# Tuning a nanobody against D-alanyl carrier protein

The target is the D-alanyl carrier protein of Lactococcus lactis subsp. cremoris, a small protein that carries D-alanine for the modification of teichoic acids. The binding site is mostly helical, with a short stretch of loop, and mixes acidic side chains with hydrophobic ones.

Target sequence: MKEQIFDIIETISGTDEFREDLDMDLFEEGILDSMRAIMLIVELEGAFDISLPPSEMDREDWNTANKIAARVQEKTDEN

The binder is a nanobody of 118 residues.

Starting sequence: QVQLQESGGGLVQPGGSLRLSCAASGSISFIFAMGWYRQVPGKERELVATIRNSGRTEFADSARGRFTISRGNAKNTVYLQMNNLKPEDTAVYYCWSKYLLFGLRETWGQGTQVTVSS

Predicted structure:
């Protein structure tokens, strides 16, 4: 699951830089912006058949690759 | 959907060179990787080389040092330069891509025959 999530992040962002530090802030580092974050949410929802409503998530819950992976795992487990 | 079209195969003498090309079309904005696999009749399709959108490459041991892989300027085309070809390189070469469309998906080209023979 994590490997696929990281490949999706790499594809949307166009870089693998975050793989050097999975706890780096993806927004502060310019790897994601608001548009790419929306695209990422949509792709993760489709890939894992889960719901990731933006209204339930602050930017701080999403700002690293590790946090994104943990959230997807949590939502997948609720199904 | 991503569609792949190969070109550049053919007959070559041992020690010769060929350059394969593959062009992706369709939903190409989200390609993760492109590359080539090859298949000898009766055997499983095997990796030859891949290149990620990030630039990272992977080669089978049999190809390393003799083959190079690169992407075109628009990043929807990939090239395999094959040098010092040997009879054991004879196979159908398939372009391959991994791309994003609500999850990571794979697609394959039709294949192009490479024959290394006197």
């Amino acid at each position: 699951m994590k490997e696929q999530i990281f490949d999706i992040i790499e594809t949307i962002s166009g870089t693998d830089e975050f793989r050097e530090d999975l706890d780096m802030d993806l927004f502060e580092e310019g790897i994601l912006d608001s548009m790419r974050a929306i695209m990422l949410i949509v792709e993760l929802e489709g890939a894992f058949d889960i719901s990731l409503p933006p209204s339930e998530m602050d930017r701080e819950d999403w700002n690293t690759a590790n946090k994104i992976a943990a959230r997807v795992q949590e939502k997948t487990d609720e199904n | 959907q991503v569609q792949l079209q190969e070109s550049g195969g053919g007959l070559v003498q041992p020690g010769g060179s060929l350059r394969l090309s593959c062009a992706a079309s369709g939903s190409i904005s989200f390609i993760f990787a492109m590359g080539w696999y090859r298949q000898v009749p009766g055997k499983e399709r095997e990796l030859v080389a891949t290149i990620r959108n990030s630039g990272r490459t992977e080669f089978a041991d049999s190809a390393r040092g003799r083959f190079t892989i690169s992407r075109g300027n628009a990043k929807n085309t990939v090239y395999l330069q094959m040098n010092n070809l040997k009879p054991e390189d004879t196979a159908v070469y398939y372009c391959w891509s991994k791309y994003l469309l609500f999850g990571l998906r794979e697609t394959w080209g039709q294949g192009t025959q490479v024959t290394v023979s006197s």

Every structure and every verdict on binding here comes from computation, not measurement. Residues are numbered sequentially along each chain, not by an antibody scheme. Mutations are always in the nanobody, and each design is compared with the baseline, the best design so far.

## 1. Positions 54 and 104

This design puts leucine in place of Ser54 and valine in place of Leu104. In CDR2, Ser54 hydrogen-bonds to the target's Glu10 and touches its Asp16. In CDR3, Leu104 rests on target Asp7 and Ile8.

Predicted binding is far weaker, with no reliable pose, so the baseline stays. Leucine may sit poorly among acids, or valine may be too short, but the two effects cannot be separated.

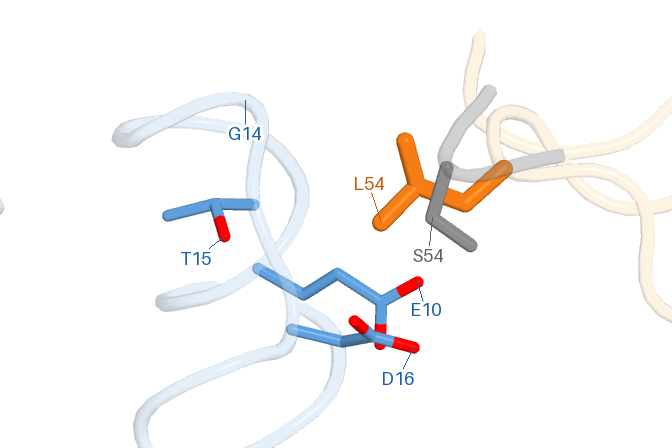
Leucine in place of Ser54 near target Glu10 and Asp16, with the old side chain gray, the new one orange and target residues blue. Only one of the repeated predictions is pictured each time, with dashes for its possible hydrogen bonds; the text follows the consensus of the predictions, so the two can differ.

## 2. Position 102

Leucine goes in place of Phe102, a CDR3 residue that lies against the target's Val42 and Gly46 and makes a backbone hydrogen bond to its Glu43.

Predicted affinity holds about level, and the baseline is unchanged. Leucine keeps the hydrogen bond but loses both other contacts, suggesting that the ring adds little here.

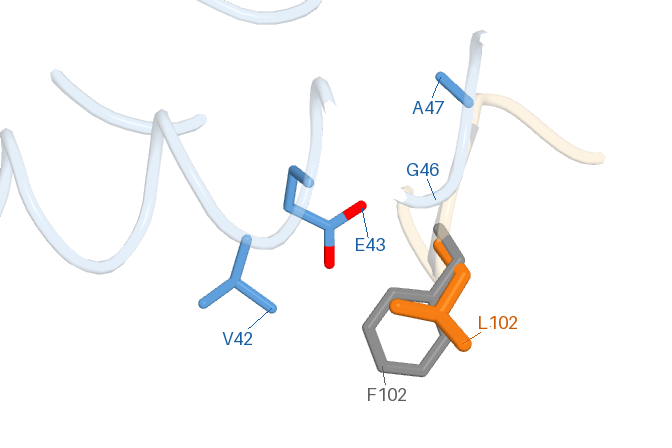
Leucine in place of Phe102, beside target Val42, Glu43 and Gly46.

## 3. Positions 32 and 102

Here arginine is in place of Phe32 and methionine in place of Phe102. Phe32, in CDR1, covers the target's Asp7, Glu10 and Thr11, while Phe102 meets its Val42, Glu43 and Gly46.

Predicted affinity falls sharply, leaving no trustworthy pose, and both mutations are dropped. Since position 102 has tolerated leucine, the arginine is the likelier cause, though it is not tested alone.

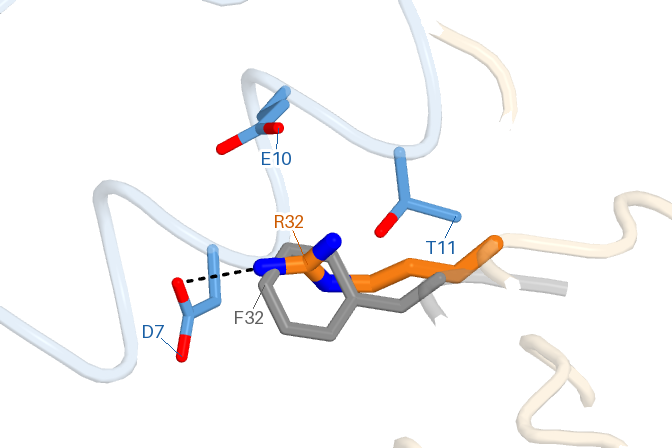
Arginine in place of Phe32, with target Asp7, Glu10 and Thr11.

## 4. Positions 98 and 103

Two CDR3 mutations come together: leucine in place of Lys98 and arginine in place of Gly103. Lys98 has no lasting contact with the target, whereas the backbone of Gly103 hydrogen-bonds to target Glu43.

Predicted binding is much weaker, and the design is set aside without a dependable pose. Arginine might seem a good partner for glutamate, but a backbone held this close may leave no room for it. Losing Lys98 could also matter.

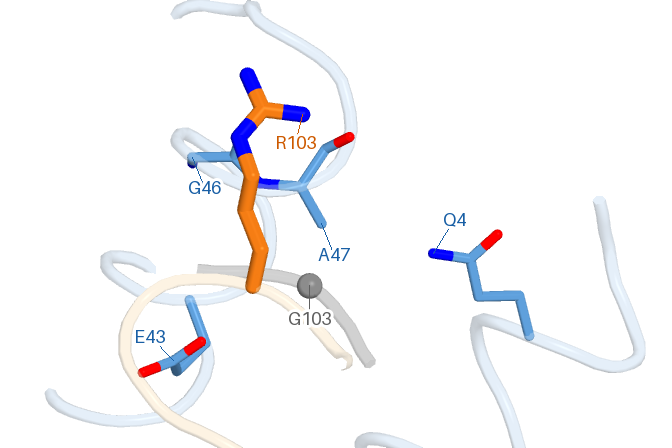
Arginine in place of Gly103, laid onto the baseline's pose near target Gln4, Glu43 and Ala47.

## 5. Positions 31 and 104

This design has histidine in place of Ile31 and phenylalanine in place of Leu104. Ile31, in CDR1, only grazes the target's Thr11, and Leu104 contacts its Asp7 and Ile8.

Predicted binding is stronger, and both mutations enter the baseline. His31 still just brushes Thr11, while Phe104 keeps leucine's contacts and reaches target Gln4. The nanobody's Asn53 also gains a hydrogen bond to the backbone of Thr11. Wider coverage by the ring is a plausible reason, although the credit belongs to the pair.

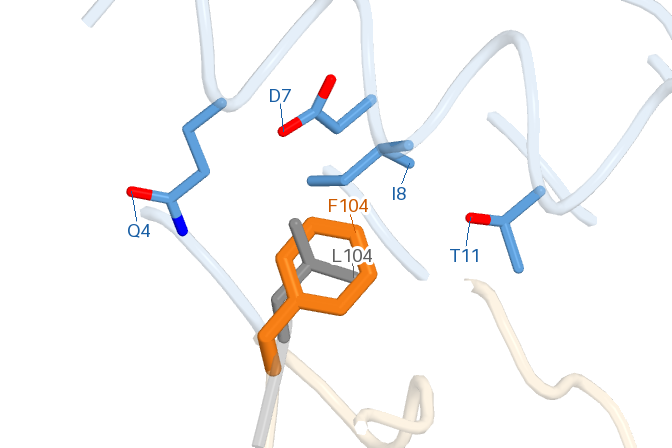
Phenylalanine in place of Leu104, with target Gln4, Asp7 and Ile8.

## 6. Positions 32 and 103

Aspartate goes in place of Phe32 and isoleucine in place of Gly103. The former residue spans the target's Asp7, Glu10 and Thr11, and the latter bonds to its Glu43 through the backbone.

Predicted affinity falls steeply, no convincing pose emerges, and the baseline stands. Either mutation could be responsible: aspartate brings negative charge toward two acids, and isoleucine adds branched bulk where there was no side chain.

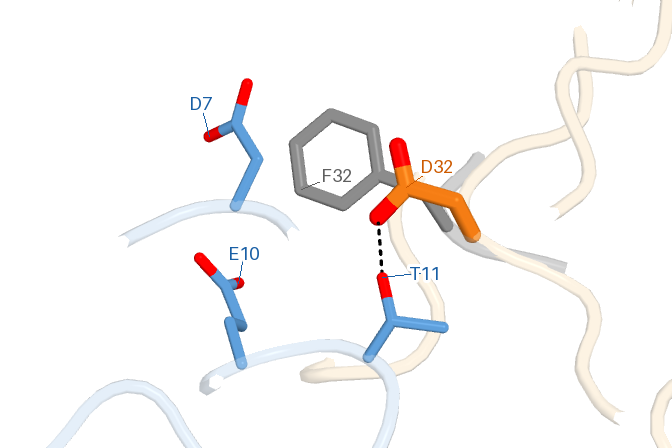
Aspartate in place of Phe32, near target Asp7, Glu10 and Thr11.

## 7. Position 32

The only mutation is lysine in place of Phe32, whose ring lies across the target's Asp7, Glu10 and Thr11.

Predicted binding is weaker, so phenylalanine stays. Lys32 forms a salt bridge with Asp7 but leaves Glu10 and Thr11. The nanobody's Arg52 also pairs with Asp7, and its Phe104 picks up Thr11. The new charge pairs apparently do not repay the loss of a broad, flat surface, perhaps because exposed salt bridges compete with water.

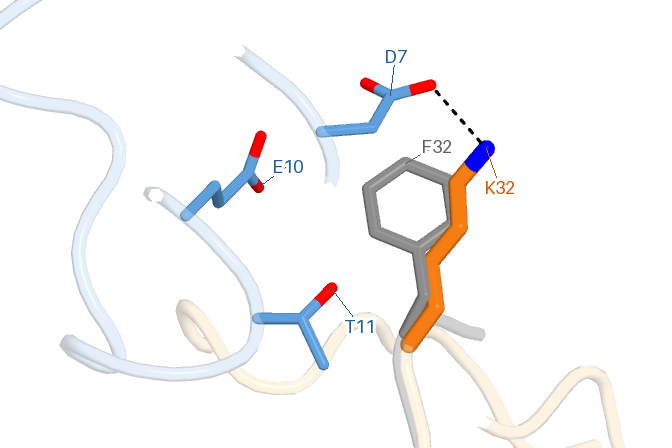
Lysine in place of Phe32, alongside target Asp7, Glu10 and Thr11.

## 8. Positions 28 and 54

Here threonine is in place of Ile28 and proline in place of Ser54. Ile28, in CDR1, makes no consistent target contact. Ser54 hydrogen-bonds to the target's Glu10 and, in this baseline, touches its Thr15 and Asp16.

Predicted affinity rises, making this the new baseline. Thr28 also stays clear of the target. Pro54 keeps all three neighbors without the hydrogen bond, and the nanobody's Phe102 loses some packing against target Glu43. The contacts do not explain the gain. Proline may stiffen CDR2, but Thr28 could contribute too.

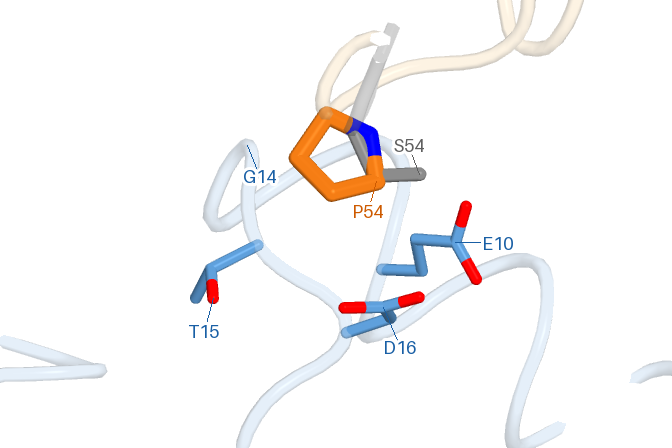
Proline in place of Ser54, with target Glu10, Thr15 and Asp16.

## 9. Positions 54 and 102

This design puts asparagine in place of Pro54 and tyrosine in place of Phe102. Pro54 nestles against the target's Glu10, Thr15 and Asp16. Phe102 now touches target Gly46 and keeps its backbone bond to Glu43.

Predicted binding is essentially unchanged, and neither mutation is kept. Tyr102 makes the same contacts as phenylalanine. Asn54 hydrogen-bonds to Asp16 but leaves Glu10 and Thr15. Elsewhere in the nanobody, Arg52 and Arg56 lose their salt bridges to Asp16, and Asn53 gains contact with Glu10 as Phe32 loses it. These exchanges may roughly cancel.

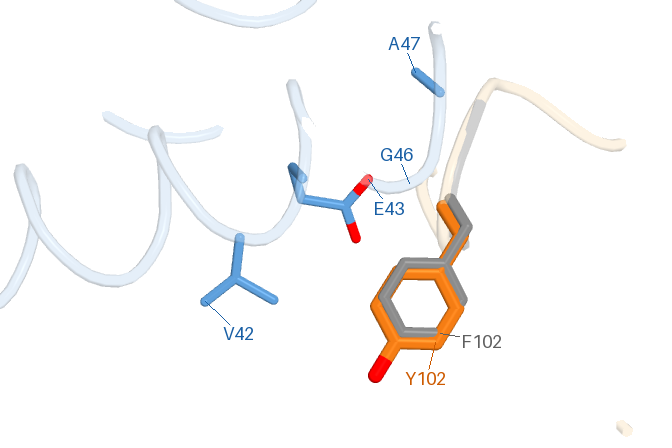
Tyrosine in place of Phe102, near target Glu43 and Gly46.

## 10. Position 104

Histidine goes in place of Phe104, which rests on the target's Gln4, Asp7 and Ile8.

Predicted affinity falls, and the baseline keeps phenylalanine. His104 holds Asp7 and Ile8 and adds a hydrogen bond to target Thr11, but loses Gln4. The nanobody's Asn53 and Phe102 gain contacts with target Gly14 and Glu43, respectively. A larger, less polar ring probably suits the surface around Ile8 better.

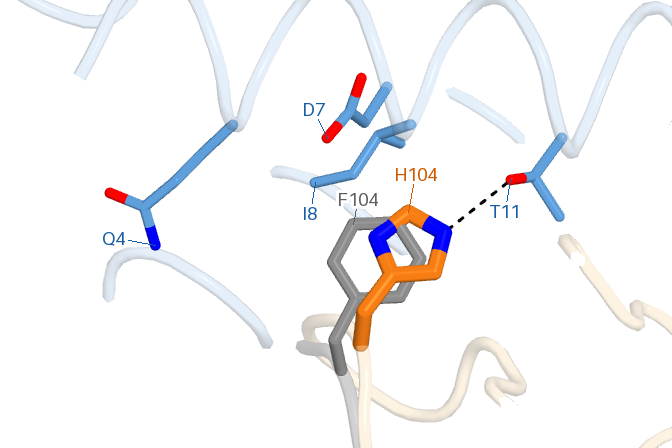
Histidine in place of Phe104, with target Gln4, Asp7, Ile8 and Thr11.

## 11. Positions 54 and 102

The mutations are serine in place of Pro54 and tyrosine in place of Phe102. Pro54 meets the target's Glu10, Thr15 and Asp16, and Phe102 its Glu43 and Gly46.

Predicted affinity stays about the same, so the baseline remains. Ser54 restores the hydrogen bond to Glu10, Tyr102 matches phenylalanine's contacts, and the nanobody's Arg52 loses its salt bridge to Asp16. Proline thus seems dispensable, at least alongside tyrosine.

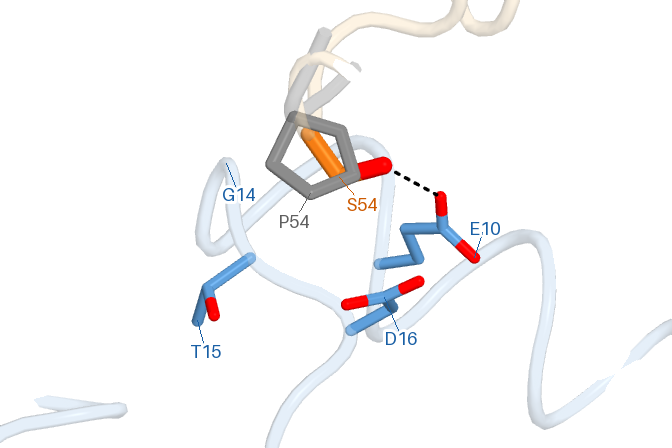
Serine in place of Pro54, beside target Glu10, Thr15 and Asp16.

## 12. Positions 100 and 102

This design has asparagine in place of Leu100 and isoleucine in place of Phe102. Leu100, in CDR3, sits among the target's Ile8, Thr11, Ile12 and Glu43. Phe102 contacts target Glu43 and Gly46.

Predicted binding is far weaker, no credible pose is found, and the pair is discarded. A polar amide between two isoleucines is the main suspect, though branching at position 102 may also hurt.

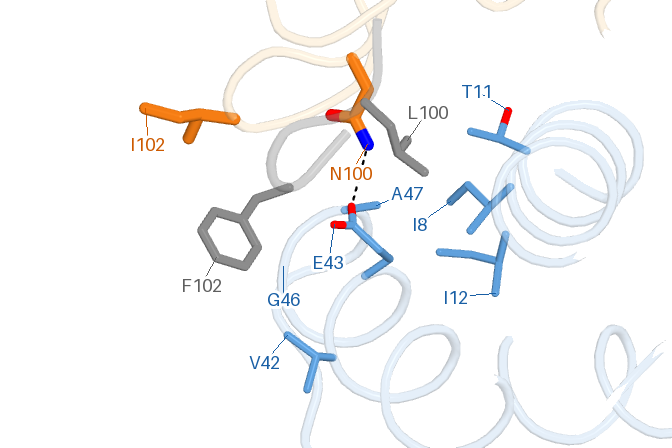
Asparagine in place of Leu100 and isoleucine in place of Phe102, with target Ile8, Ile12, Glu43 and Gly46.

## 13. Position 100

Aspartate goes in place of Leu100, changing only the side chain that lies among the target's Ile8, Thr11, Ile12 and Glu43.

Predicted affinity falls a long way, with no reliable pose, and leucine is retained. Aspartate would have to shed water to enter a hydrophobic patch and would face the like charge of Glu43. Together with the asparagine design, this suggests that the position needs a nonpolar side chain.

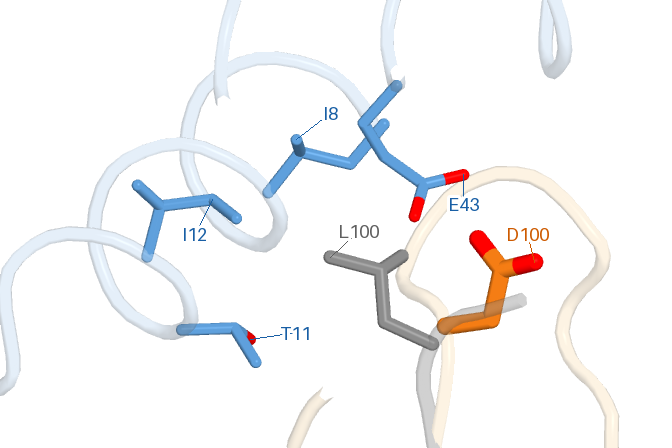
Aspartate in place of Leu100, laid onto the baseline's pose among target Ile8, Thr11, Ile12 and Glu43.

## 14. Position 103

Here valine is in place of Gly103, whose backbone hydrogen-bonds to the target's Glu43.

Predicted binding is much weaker, so glycine stays. Val103 has no lasting target contact, and the nanobody's Phe104 loses target Gln4. New contacts from its Asn53 and Lys75 to target Gly14 do not compensate. The loop probably needs glycine's small size or backbone freedom to approach Glu43, which also fits the arginine and isoleucine designs.

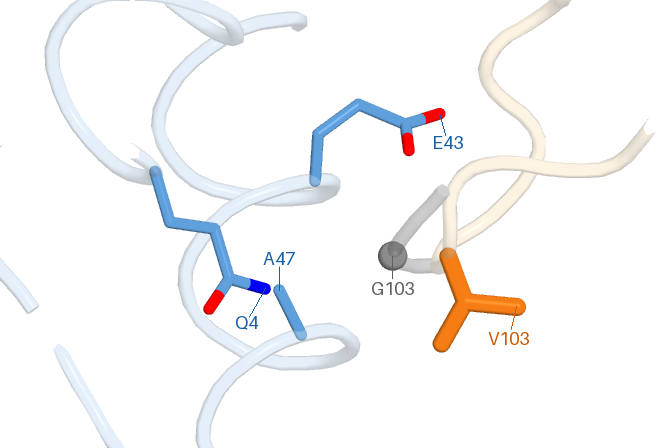
Valine in place of Gly103, near target Gln4, Glu43 and Ala47.

## 15. Positions 30 and 52

This design puts isoleucine in place of Phe30 and glycine in place of Arg52. Phe30, in CDR1, covers the target's Thr11, Ile12 and Met39. Arg52, in CDR2, forms salt bridges with target Glu10 and Asp16, close to the like-charged Arg19.

Predicted affinity falls heavily, and the baseline is kept. Ile30 reaches only Thr11 and Gly52 makes no stable contact, though the nanobody's Asn53 gains Glu10 and Gly14. Hydrophobic packing and charge pairing vanish together, so their shares of the loss are unknown.

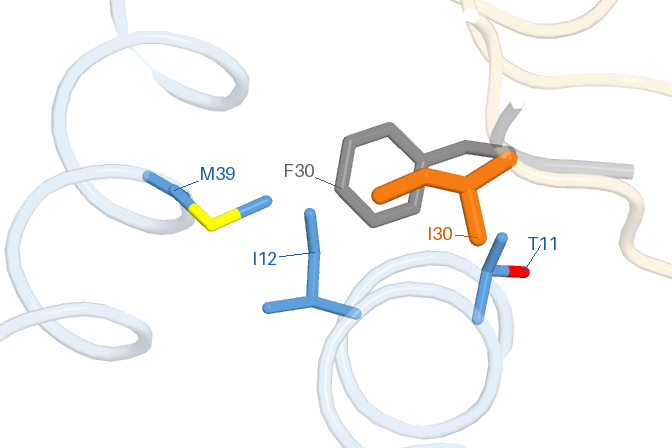
Isoleucine in place of Phe30, with target Thr11, Ile12 and Met39.

## 16. Positions 102 and 103

Leucine goes in place of Phe102 and arginine in place of Gly103. Both old residues bond to the target's Glu43 through their backbones, and Phe102 also touches its Gly46.

Predicted binding is far weaker, without a dependable pose, and the design is dropped. Leucine was tolerated on the starting design, so crowding by arginine is the likelier explanation.

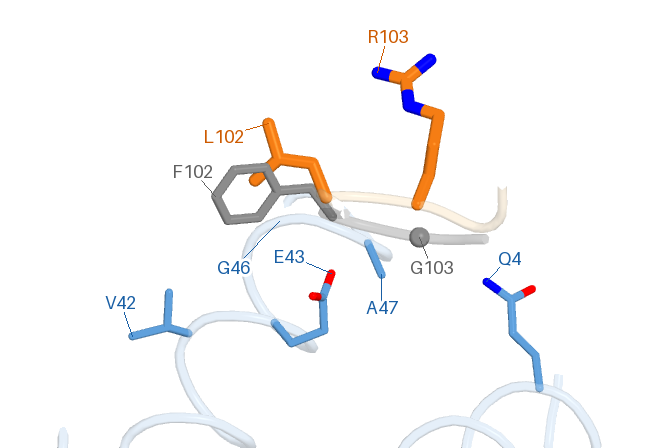
Leucine in place of Phe102 and arginine in place of Gly103, laid onto the baseline's pose by target Val42, Glu43 and Gly46.

## 17. Positions 53 and 103

The mutations are aspartate in place of Asn53 and alanine in place of Gly103. Asn53, in CDR2, skims the target's Glu10, Thr11 and Gly14, while Gly103 bonds to its Glu43.

Predicted affinity falls sharply and the pose becomes uncertain, leaving the baseline as it is. Even a methyl group may be too much at position 103, but aspartate could equally be repelled by Glu10.

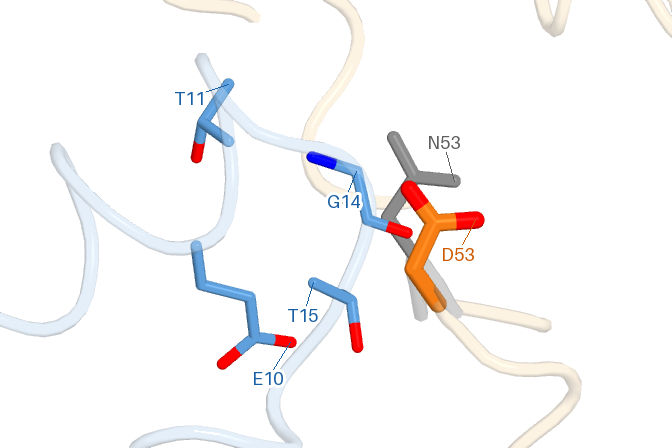
Aspartate in place of Asn53, near target Glu10, Thr11 and Gly14.

## 18. Position 52

This design has lysine in place of Arg52, which pairs with the target's Glu10 and Asp16 and lies near its Arg19.

Predicted binding hardly changes, and arginine stays. Lys52 keeps the Glu10 salt bridge, loses the one to Asp16 and no longer approaches Arg19. The nanobody's Phe32 also loses contact with Glu10. Reduced repulsion may offset the reduced attraction.

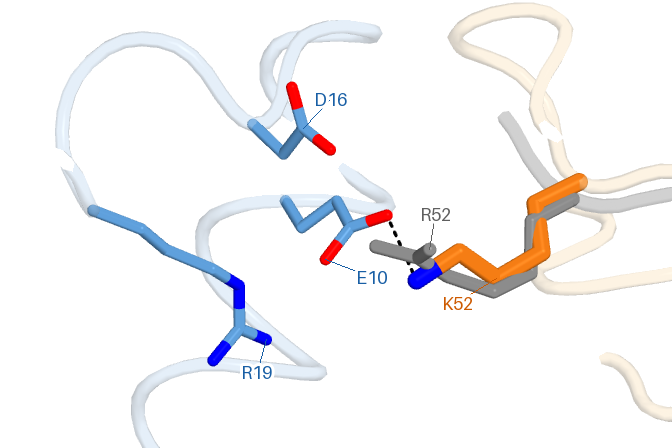
Lysine in place of Arg52, with target Glu10, Asp16 and Arg19.

## 19. Position 102

Leucine goes in place of Phe102, which in this baseline touches the target's Gly46 and bonds through its backbone to Glu43.

Predicted affinity rises, and the mutation joins the baseline. Leu102 keeps both contacts, so they do not explain the gain. In design 2 the same mutation lost Val42 and Gly46 and was neutral. Here it gives up neither, since the ring had already left Val42. A mutation's value can evidently depend on its background.

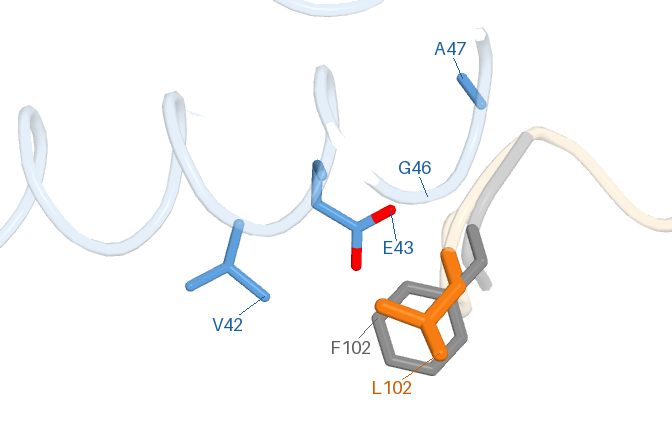
Leucine in place of Phe102, alongside target Val42, Glu43 and Gly46.

## What this target wants from a binder

Design 19 is the best overall, carrying Thr28, His31, Pro54, Leu102 and Phe104. Its predicted binding is far stronger than that of the starting nanobody, although the modelled interface is only moderately confident.

Final sequence: QVQLQESGGGLVQPGGSLRLSCAASGSTSFHFAMGWYRQVPGKERELVATIRNPGRTEFADSARGRFTISRGNAKNTVYLQMNNLKPEDTAVYYCWSKYLLLGFRETWGQGTQVTVSS

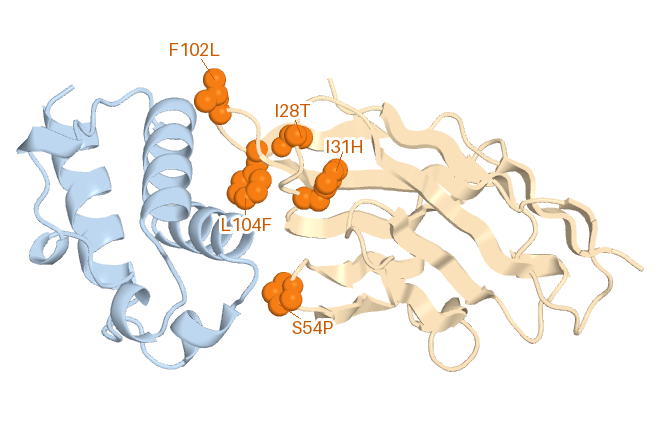
The final complex, with the target pale blue, the nanobody pale orange and side chains that differ from the start as orange spheres.

The predictions favor hydrophobic coverage of the target's helices. The nanobody's Leu100 sits on target Ile8 and Ile12, flanked by aromatic rings: Phe32 over Asp7, Glu10 and Thr11, and Phe104 over Gln4, Asp7 and Ile8. Phe30 covers target Ile12 and Met39, though its contribution is never isolated.

They also favor backbone hydrogen bonds from nanobody positions 102 and 103 to target Glu43, with glycine at 103. Position 102 is more forgiving, and leucine does best there in the final background.

In CDR2, the favored design pairs Arg52 with target Glu10 and Asp16, and Arg56 with Asp16. Lysine serves about as well at 52, and position 54 appears to accept proline or a small polar residue.

The predictions argue against polar or charged side chains at 100, added bulk at 103, and trading the phenylalanine at 32 or 104 for a salt bridge or hydrogen bond. Although the site is acidic, they favor keeping these rings and leaving the charge pairing to CDR2.